A binder for this site on a DUF2188 domain-containing protein, from Bacteria candidate phyla, has to satisfy mixed chemistry. A helix, a stretch of strand and a proline-rich loop place charged groups, greasy side chains and backbone amides close together. Covering the greasy parts releases water, but a polar group that loses its water generally needs a new partner.

Target sequence: MSNYHVMKRSDGGWEDKREHADRAARVYENQKEAITGAEQHAHNSGGGEVKIHRSDNNQIREAYTIPPAKDPFPPKG

Starting nanobody sequence: QVQLQESGGGLVQAGGSLRLSCAASGSIDSGYIMTWYRQAPGKQREWVATMFRFGGTQYASSVEGRFTLSRDNAKNTVYLQMNSLKPEDTAVYYCNLYDHYRGYWGQGTQVTVSS

The two are predicted to dock like this:
Amino acid sequence: MSNYHVMKRSDGGWEDKREHADRAARVYENQKEAITGAEQHAHNSGGGEVKIHRSDNNQIREAYTIPPAKDPFPPKG
Amino acid sequence: QVQLQESGGGLVQAGGSLRLSCAASGSIDSGYIMTWYRQAPGKQREWVATMFRFGGTQYASSVEGRFTLSRDNAKNTVYLQMNSLKPEDTAVYYCNLYDHYRGYWGQGTQVTVSS
Repeated sequence: MSNYHVMKRSDGGWEDKREHADRAARVYENQKEAITGAEQHAHNSGGGEVKIHRSDNNQIREAYTIPPAKDPFPPKG
Repeated sequence: QVQLQESGGGLVQAGGSLRLSCAASGSIDSGYIMTWYRQAPGKQREWVATMFRFGGTQYASSVEGRFTLSRDNAKNTVYLQMNSLKPEDTAVYYCNLYDHYRGYWGQGTQVTVSS
């Protein structure tokens, strides 16, 4: 289970980065691609959250749960 | 608040096709994630395919190239087109919906593929 951040880079590109990692997981040309990449990474890592940062500052503007690419817990209601 | 209803299951011969539907009713925000899982008798439930909030898709290797997701946002419905079905695809198929941090499950629909 891993959370991924989507952030704009100083060079004008975009990245997704596993929470607490030293390096970006991948670099992209635009935010849409970075979001999709983060979703796939979180999904493949057993689920987690994707946290999207604003492009004009580093504040998180949105976060949401990504289910795992494995069997989750049974339904709860 | 949110209810999910799977439909489209049934009996089909190997090589055939079925289209499953997962329809959400109730109050949900736009941009939900919908995932299909399946469980065969005596086995653990396994992931099949996911449609992410903004339309990206990902498939388990066992179904990639045969199964295709699509979405009708006006109806809050995701479809799983299953082609070239094999006996090993036999299972109860469950849809799961995440609306940000709230997860919901349907009751499942049976798919049976005869040889």

Residues are numbered sequentially along each chain, not by an antibody scheme. All structures and affinity calls here are predictions drawn from a modeled interface, not measurements. Each mutant is built on the running best and compared with it.

## Mutant 1: Arg53Lys

Arg53Lys, in the binder's CDR2, leaves predicted affinity about the same. Arginine forms a salt bridge with target Glu62 and packs against Tyr64. Lysine does both and adds a hydrogen bond from its backbone to target Glu39. Either long, positive side chain appears to serve, and the starting design remains the running best.

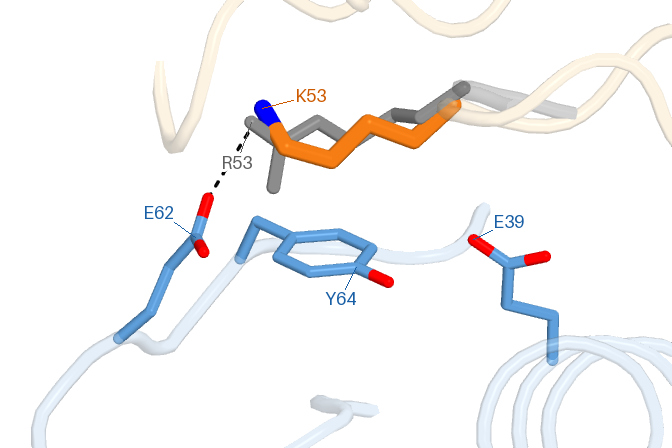
Arg53Lys beside Glu39, Glu62 and Tyr64, with the old side chain gray, the new one orange and target residues blue. Only one of the repeated predictions is pictured each time, with dashes for its possible hydrogen bonds; the text goes by what most predictions agree on, which may be fewer bonds.

## Mutant 2: Phe54Leu

With Phe54Leu, also in CDR2, predicted affinity is essentially unchanged. Phenylalanine rests on Ile35 of the target helix. Leucine keeps that contact and reaches target Lys32, while binder Trp47 loses touch with target Lys70. An aromatic ring seems dispensable here, but the mutation is not kept.

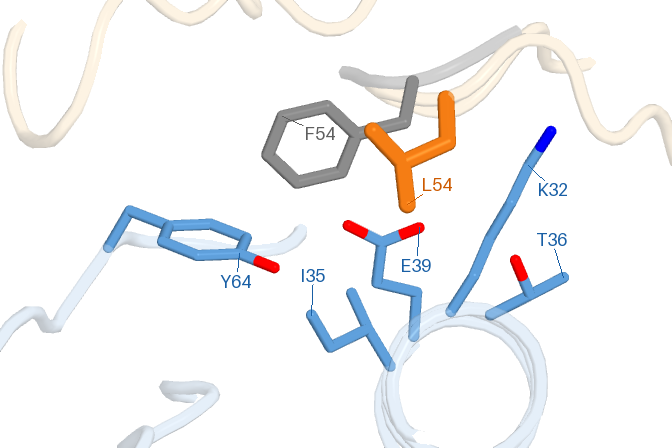
Phe54Leu near target Lys32, Ile35 and Tyr64.

## Mutant 3: Phe54Asn

Predicted affinity is far lower for Phe54Asn. The mutant cannot be placed confidently on the target, so its contacts are unknown. Since leucine is tolerated, the likely problem is polarity: a small amide makes a poor cover for target Ile35.

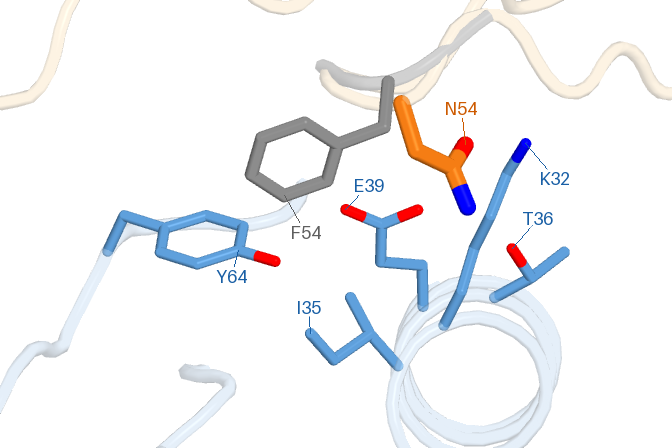
Phe54Asn, laid onto the earlier design's pose, near target Lys32 and Ile35.

## Mutant 4: Arg53Tyr

Arg53Tyr gives a much lower predicted affinity, and no reliable binding geometry emerges. Tyrosine is neutral and comparatively rigid, so it cannot supply the salt bridge that arginine and lysine make to target Glu62. That loss plausibly contributes.

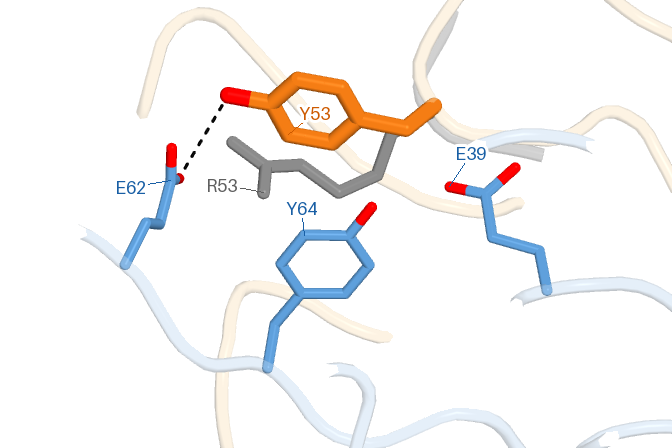
Arg53Tyr with target Glu39, Glu62 and Tyr64.

## Mutant 5: Thr50Tyr

For Thr50Tyr, in CDR2, predicted affinity is lower. Threonine packs against target His43 and hydrogen-bonds to it. Tyrosine keeps the packing and extends to target Ile66 and Pro67, but loses the bond. Binder Phe52 also parts from target His43, and binder Trp47 from target Lys70. The extra reach apparently fails to repay these losses.

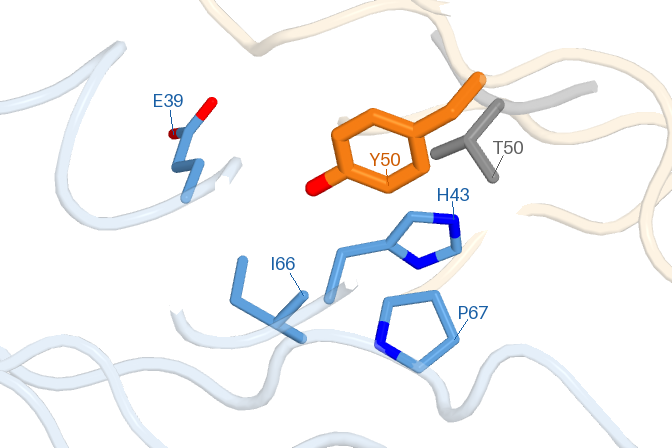
Thr50Tyr among target His43, Ile66 and Pro67.

## Mutant 6: Phe52His

The CDR2 mutation Phe52His lowers predicted affinity sharply. Phenylalanine lies against Glu39, Gln40 and His43 on the target helix, whereas the histidine mutant has no dependable pose. Even polar residues have carbon surfaces to pack against, and a smaller, more polar ring may cover them poorly.

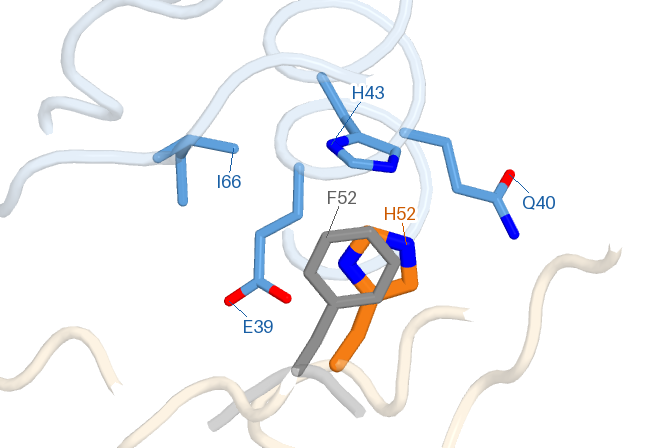
Phe52His facing target Glu39, Gln40 and His43.

## Mutant 7: Phe52Arg

Predicted affinity is far lower with Phe52Arg, and the model leaves its placement uncertain. Arginine could in principle pair with target Glu39, but a nearby opposite charge guarantees nothing. The broad, nonpolar face of phenylalanine seems more valuable.

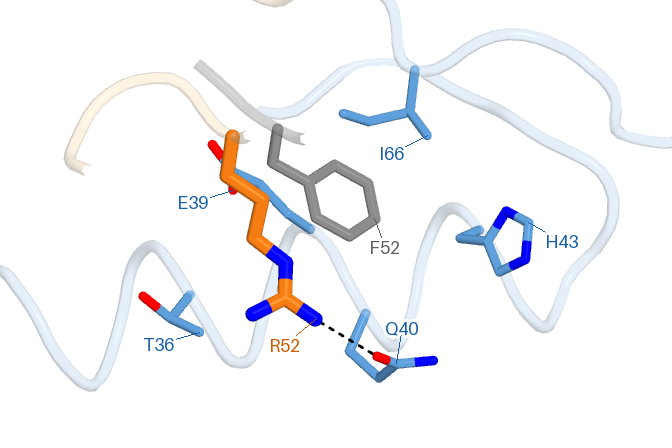
Phe52Arg near target Glu39, Gln40 and His43.

## Mutant 8: Ile33Gln

In CDR1, Ile33Gln results in lower predicted affinity. Isoleucine nestles against target Tyr64, Ile66 and Pro67, a largely hydrophobic patch. The mutant's pose is too uncertain to read, but an amide there would probably shed water without finding a good partner.

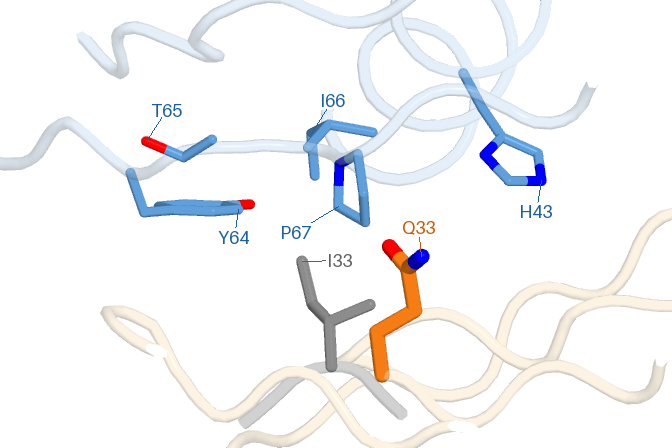
Ile33Gln beside target Tyr64, Ile66 and Pro67.

## Mutant 9: Ile33Val

Predicted affinity is higher with Ile33Val. Valine is still hydrophobic and branched but one carbon smaller, and of isoleucine's partners it keeps only target Ile66. The contacts do not explain the gain, though a smaller side chain might let the surfaces settle together more easily. This mutant becomes the running best.

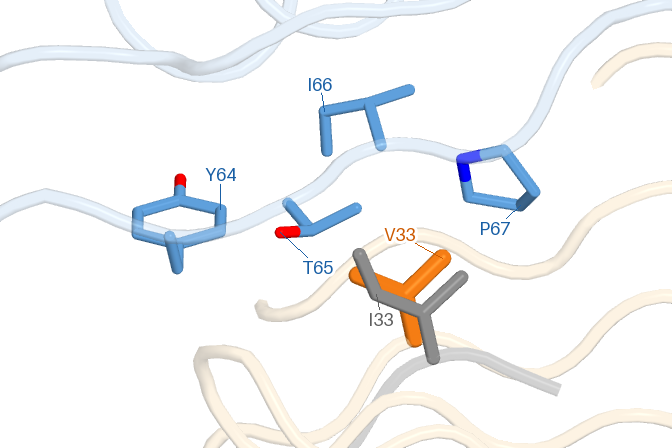
Ile33Val beside target Tyr64, Ile66 and Pro67.

## Mutant 10: Tyr101His

Tyr101His, in CDR3, raises predicted affinity. Tyrosine hydrogen-bonds to target Glu49 and packs on Glu49 and Ala63. Histidine preserves these interactions, adds a hydrogen bond to target Thr65 and touches Tyr64. Its compact ring, whose nitrogens can donate or accept hydrogen bonds, seems well matched to these polar strand residues. His101 joins Val33 in the running best.

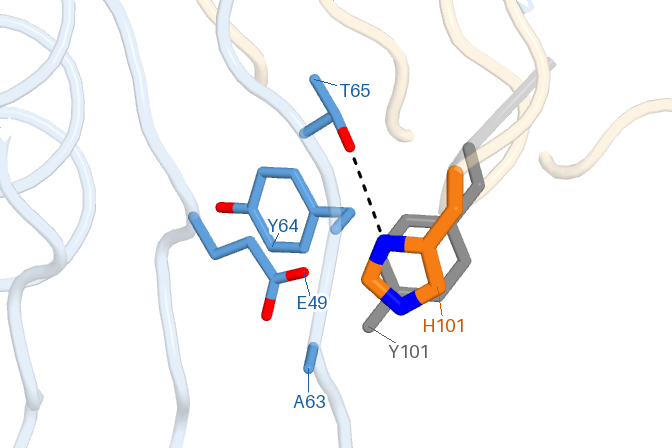
Tyr101His with target Glu49, Ala63, Tyr64 and Thr65.

## Mutant 11: Gln58Thr

With Gln58Thr, in CDR2, predicted affinity is much lower. Glutamine hydrogen-bonds to target Asn44, while the shorter threonine only packs against His43. Binder Trp47 and Thr50 both lose their hydrogen bonds to that histidine, and Thr50 its packing too. New packing by binder Val33 and Tyr37 apparently cannot offset the disrupted polar network.

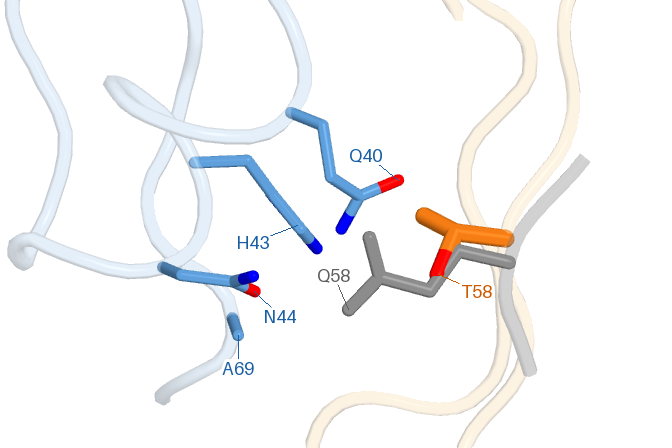
Gln58Thr near target Gln40, His43 and Asn44.

## Mutant 12: His101Thr

His101Thr has a lower predicted affinity. Threonine only grazes target Glu49, Ala63, Tyr64 and Thr65, losing histidine's hydrogen bonds, and packing shifts elsewhere. A polar group alone seems insufficient if the side chain is too short to deliver it. His101 stays.

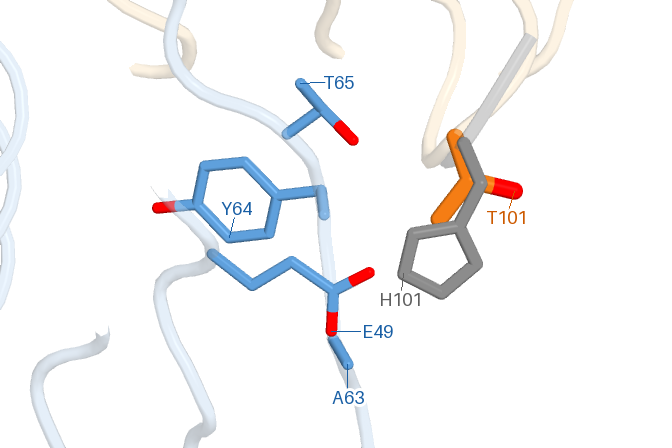
His101Thr with target Glu49, Ala63, Tyr64 and Thr65.

## Mutant 13: Phe52Ile

Predicted affinity is far lower for Phe52Ile, which yields no trustworthy pose. Isoleucine is hydrophobic, so greasiness alone is not enough. Taken with histidine and arginine, this suggests that the target helix prefers phenylalanine's combination of size, flatness and nonpolarity.

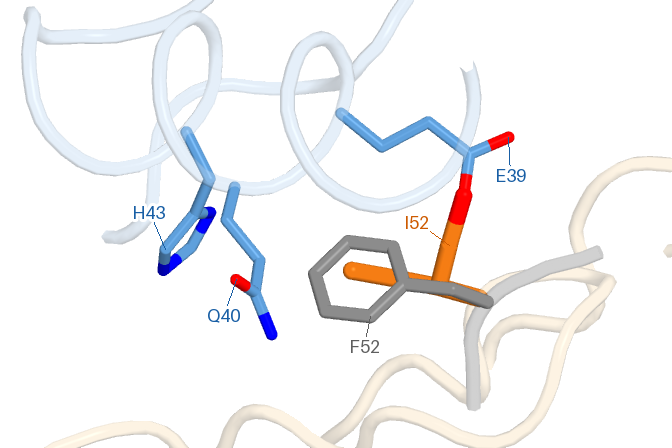
Phe52Ile facing target Glu39, Gln40 and His43.

## Mutant 14: Arg53Leu, Phe54Ile, Asn96Phe and Tyr98Leu

Combining Arg53Leu and Phe54Ile in CDR2 with Asn96Phe and Tyr98Leu in CDR3 makes predicted affinity far lower. In the running best, Arg53 pairs with target Glu62, Phe54 covers target Lys32 and Ile35, Asn96 just brushes target Pro67, and Tyr98 lies on target Thr65 and Pro67. The mutant has no convincing placement. Losing the salt bridge is a reasonable suspect, but no individual mutation can be blamed.

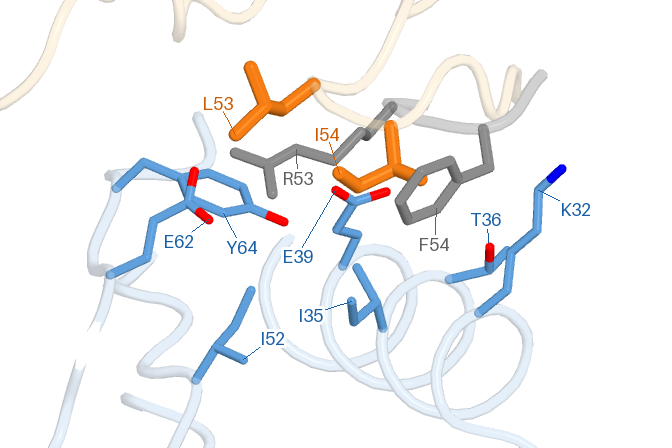
Arg53Leu and Phe54Ile near target Lys32, Ile35, Glu62 and Tyr64.

## Mutant 15: Gly31Leu, Thr50Arg, Gln58Thr and His100Arg

Gly31Leu in CDR1, Thr50Arg and Gln58Thr in CDR2, and His100Arg in CDR3 together give a higher predicted affinity. Arg50 retains threonine's interactions with target His43, packs on Pro67, and hydrogen-bonds to the backbone of Pro67 and Pro68. Its long side chain thus links the target's helix and loop.

Thr58 again trades the bond to target Asn44 for packing on His43. Arg100 keeps a backbone-to-backbone hydrogen bond with target Thr65, and position 31 has no stable contact before or after. Elsewhere, binder Tyr32 gains a hydrogen bond to target Glu62 and packs on Glu62 and Tyr64. Binder Trp47 loses its bond to target His43, and His101 its packing on target Glu49.

This comparison cannot divide the credit, but it shows that a mutation unfavorable alone, Gln58Thr, can belong to a favorable set. All four enter the running best.

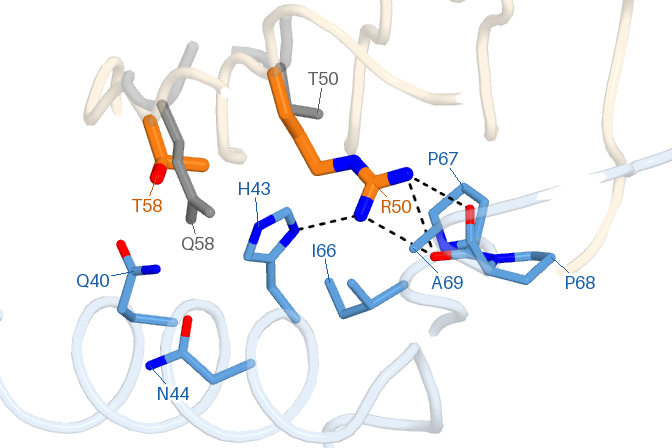
Thr50Arg and Gln58Thr near target His43, Asn44, Pro67 and Pro68.

## Mutant 16: Arg100Lys

Predicted affinity holds about level with Arg100Lys. Lysine adds packing on target Glu62 and Tyr64 and keeps the backbone bond to Thr65. That bond needs no particular side chain, which may explain the tolerance. Arg100 is retained.

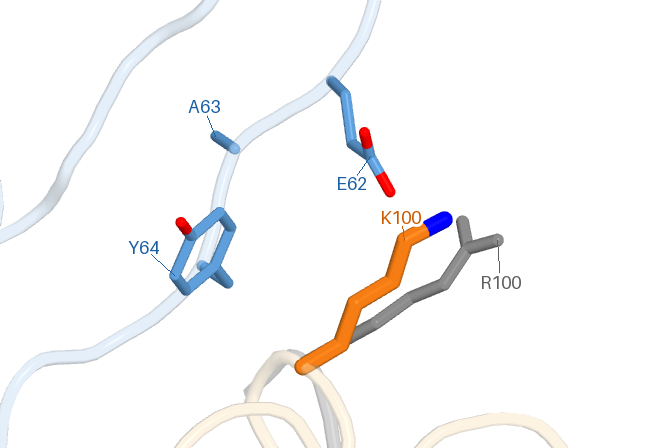
Arg100Lys beside target Glu62, Ala63 and Tyr64.

## Mutant 17: Arg50Thr

The reversion Arg50Thr leaves predicted affinity far lower. Threonine still engages target His43 but no longer reaches Pro67 or Pro68. Backbone bonds from framework Arg45 and Trp47 to target Asp71 and Ala69 also vanish, as does binder Tyr32's packing on target Glu62.

This isolates Arg50 as important in the present background, which includes Thr58. Tyrosine also reached target Pro67, without benefit, so arginine's advantage probably lies in its hydrogen bonds to the loop backbone.

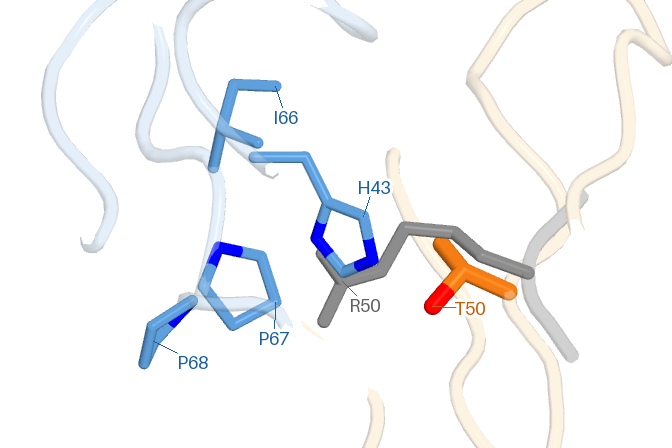
Arg50Thr with target His43, Pro67 and Pro68.

## Mutant 18: Leu31Asp, Thr58Gln, Arg100His and His101Tyr

Predicted affinity is lower when Leu31Asp, Thr58Gln, Arg100His and His101Tyr are combined. Position 31 still has no lasting contact. Gln58 gains a hydrogen bond to target Gln40, and His100 bonds to target Glu62 but loses the backbone link to Thr65. Tyr101 keeps none of histidine's hold on target Glu49 and Ala63 through Thr65, and binder Tyr32 lets go of target Glu62 and Tyr64.

A weaker grip on the strand may outweigh the new contacts, although the mutations cannot be separated. None is kept.

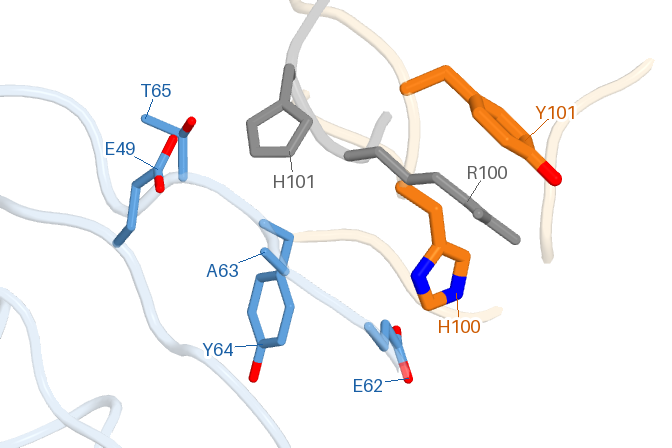
Arg100His and His101Tyr near target Glu49, Glu62, Tyr64 and Thr65.

## Mutant 19: Arg53Glu

Arg53Glu makes predicted affinity much lower. Glutamate keeps the backbone bond to target Glu39 and hydrogen-bonds to Tyr64, but it forfeits the Glu62 salt bridge and brings a negative charge close to Glu39. Binder Arg50 and Arg100 also lose their bonds to the backbone of target Pro68 and Thr65, respectively. Together with the lysine and tyrosine results, this points to a need for positive charge.

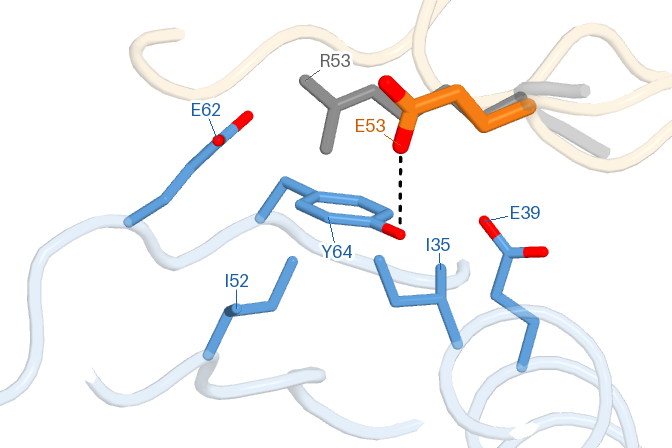
Arg53Glu near target Glu39, Glu62 and Tyr64.

## The overall best design

Mutant 15 is the best overall, carrying Gly31Leu, Ile33Val, Thr50Arg, Gln58Thr, His100Arg and Tyr101His. Its predicted affinity is far higher than that of the starting design, and its interface is modeled with confidence.

Final nanobody sequence: QVQLQESGGGLVQAGGSLRLSCAASGSIDSLYVMTWYRQAPGKQREWVARMFRFGGTTYASSVEGRFTLSRDNAKNTVYLQMNSLKPEDTAVYYCNLYDRHRGYWGQGTQVTVSS

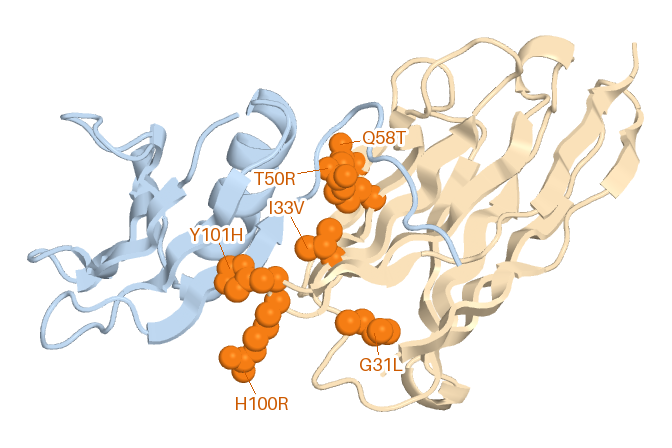
The final complex, with the target pale blue, the binder pale orange and side chains that differ from the start as orange spheres.

## What this target wants from a binder

Along the target helix, the predictions favor phenylalanine at binder position 52 and a sizeable hydrophobe, phenylalanine or leucine, at 54. Position 53 calls for arginine or lysine to pair with target Glu62. At 50, arginine is favored, linking target His43 to the loop backbone, which framework Tyr37, Arg45 and Trp47 also hold.

Along the strand, the predictions favor a small hydrophobe, valine, at binder position 33 and histidine at 101. Position 100 binds through its backbone and accepts arginine or lysine. Binder Tyr32 and Tyr98 also contact the strand, but neither they nor Leu31 are tested alone.

The predictions disfavor polar amides at 33 and 54, tyrosine or glutamate at 53, tyrosine at 50, a short side chain at 101, and every tested replacement of Phe52. They also disfavor threonines at both 50 and 58: Thr58 appears in a favorable design only alongside Arg50.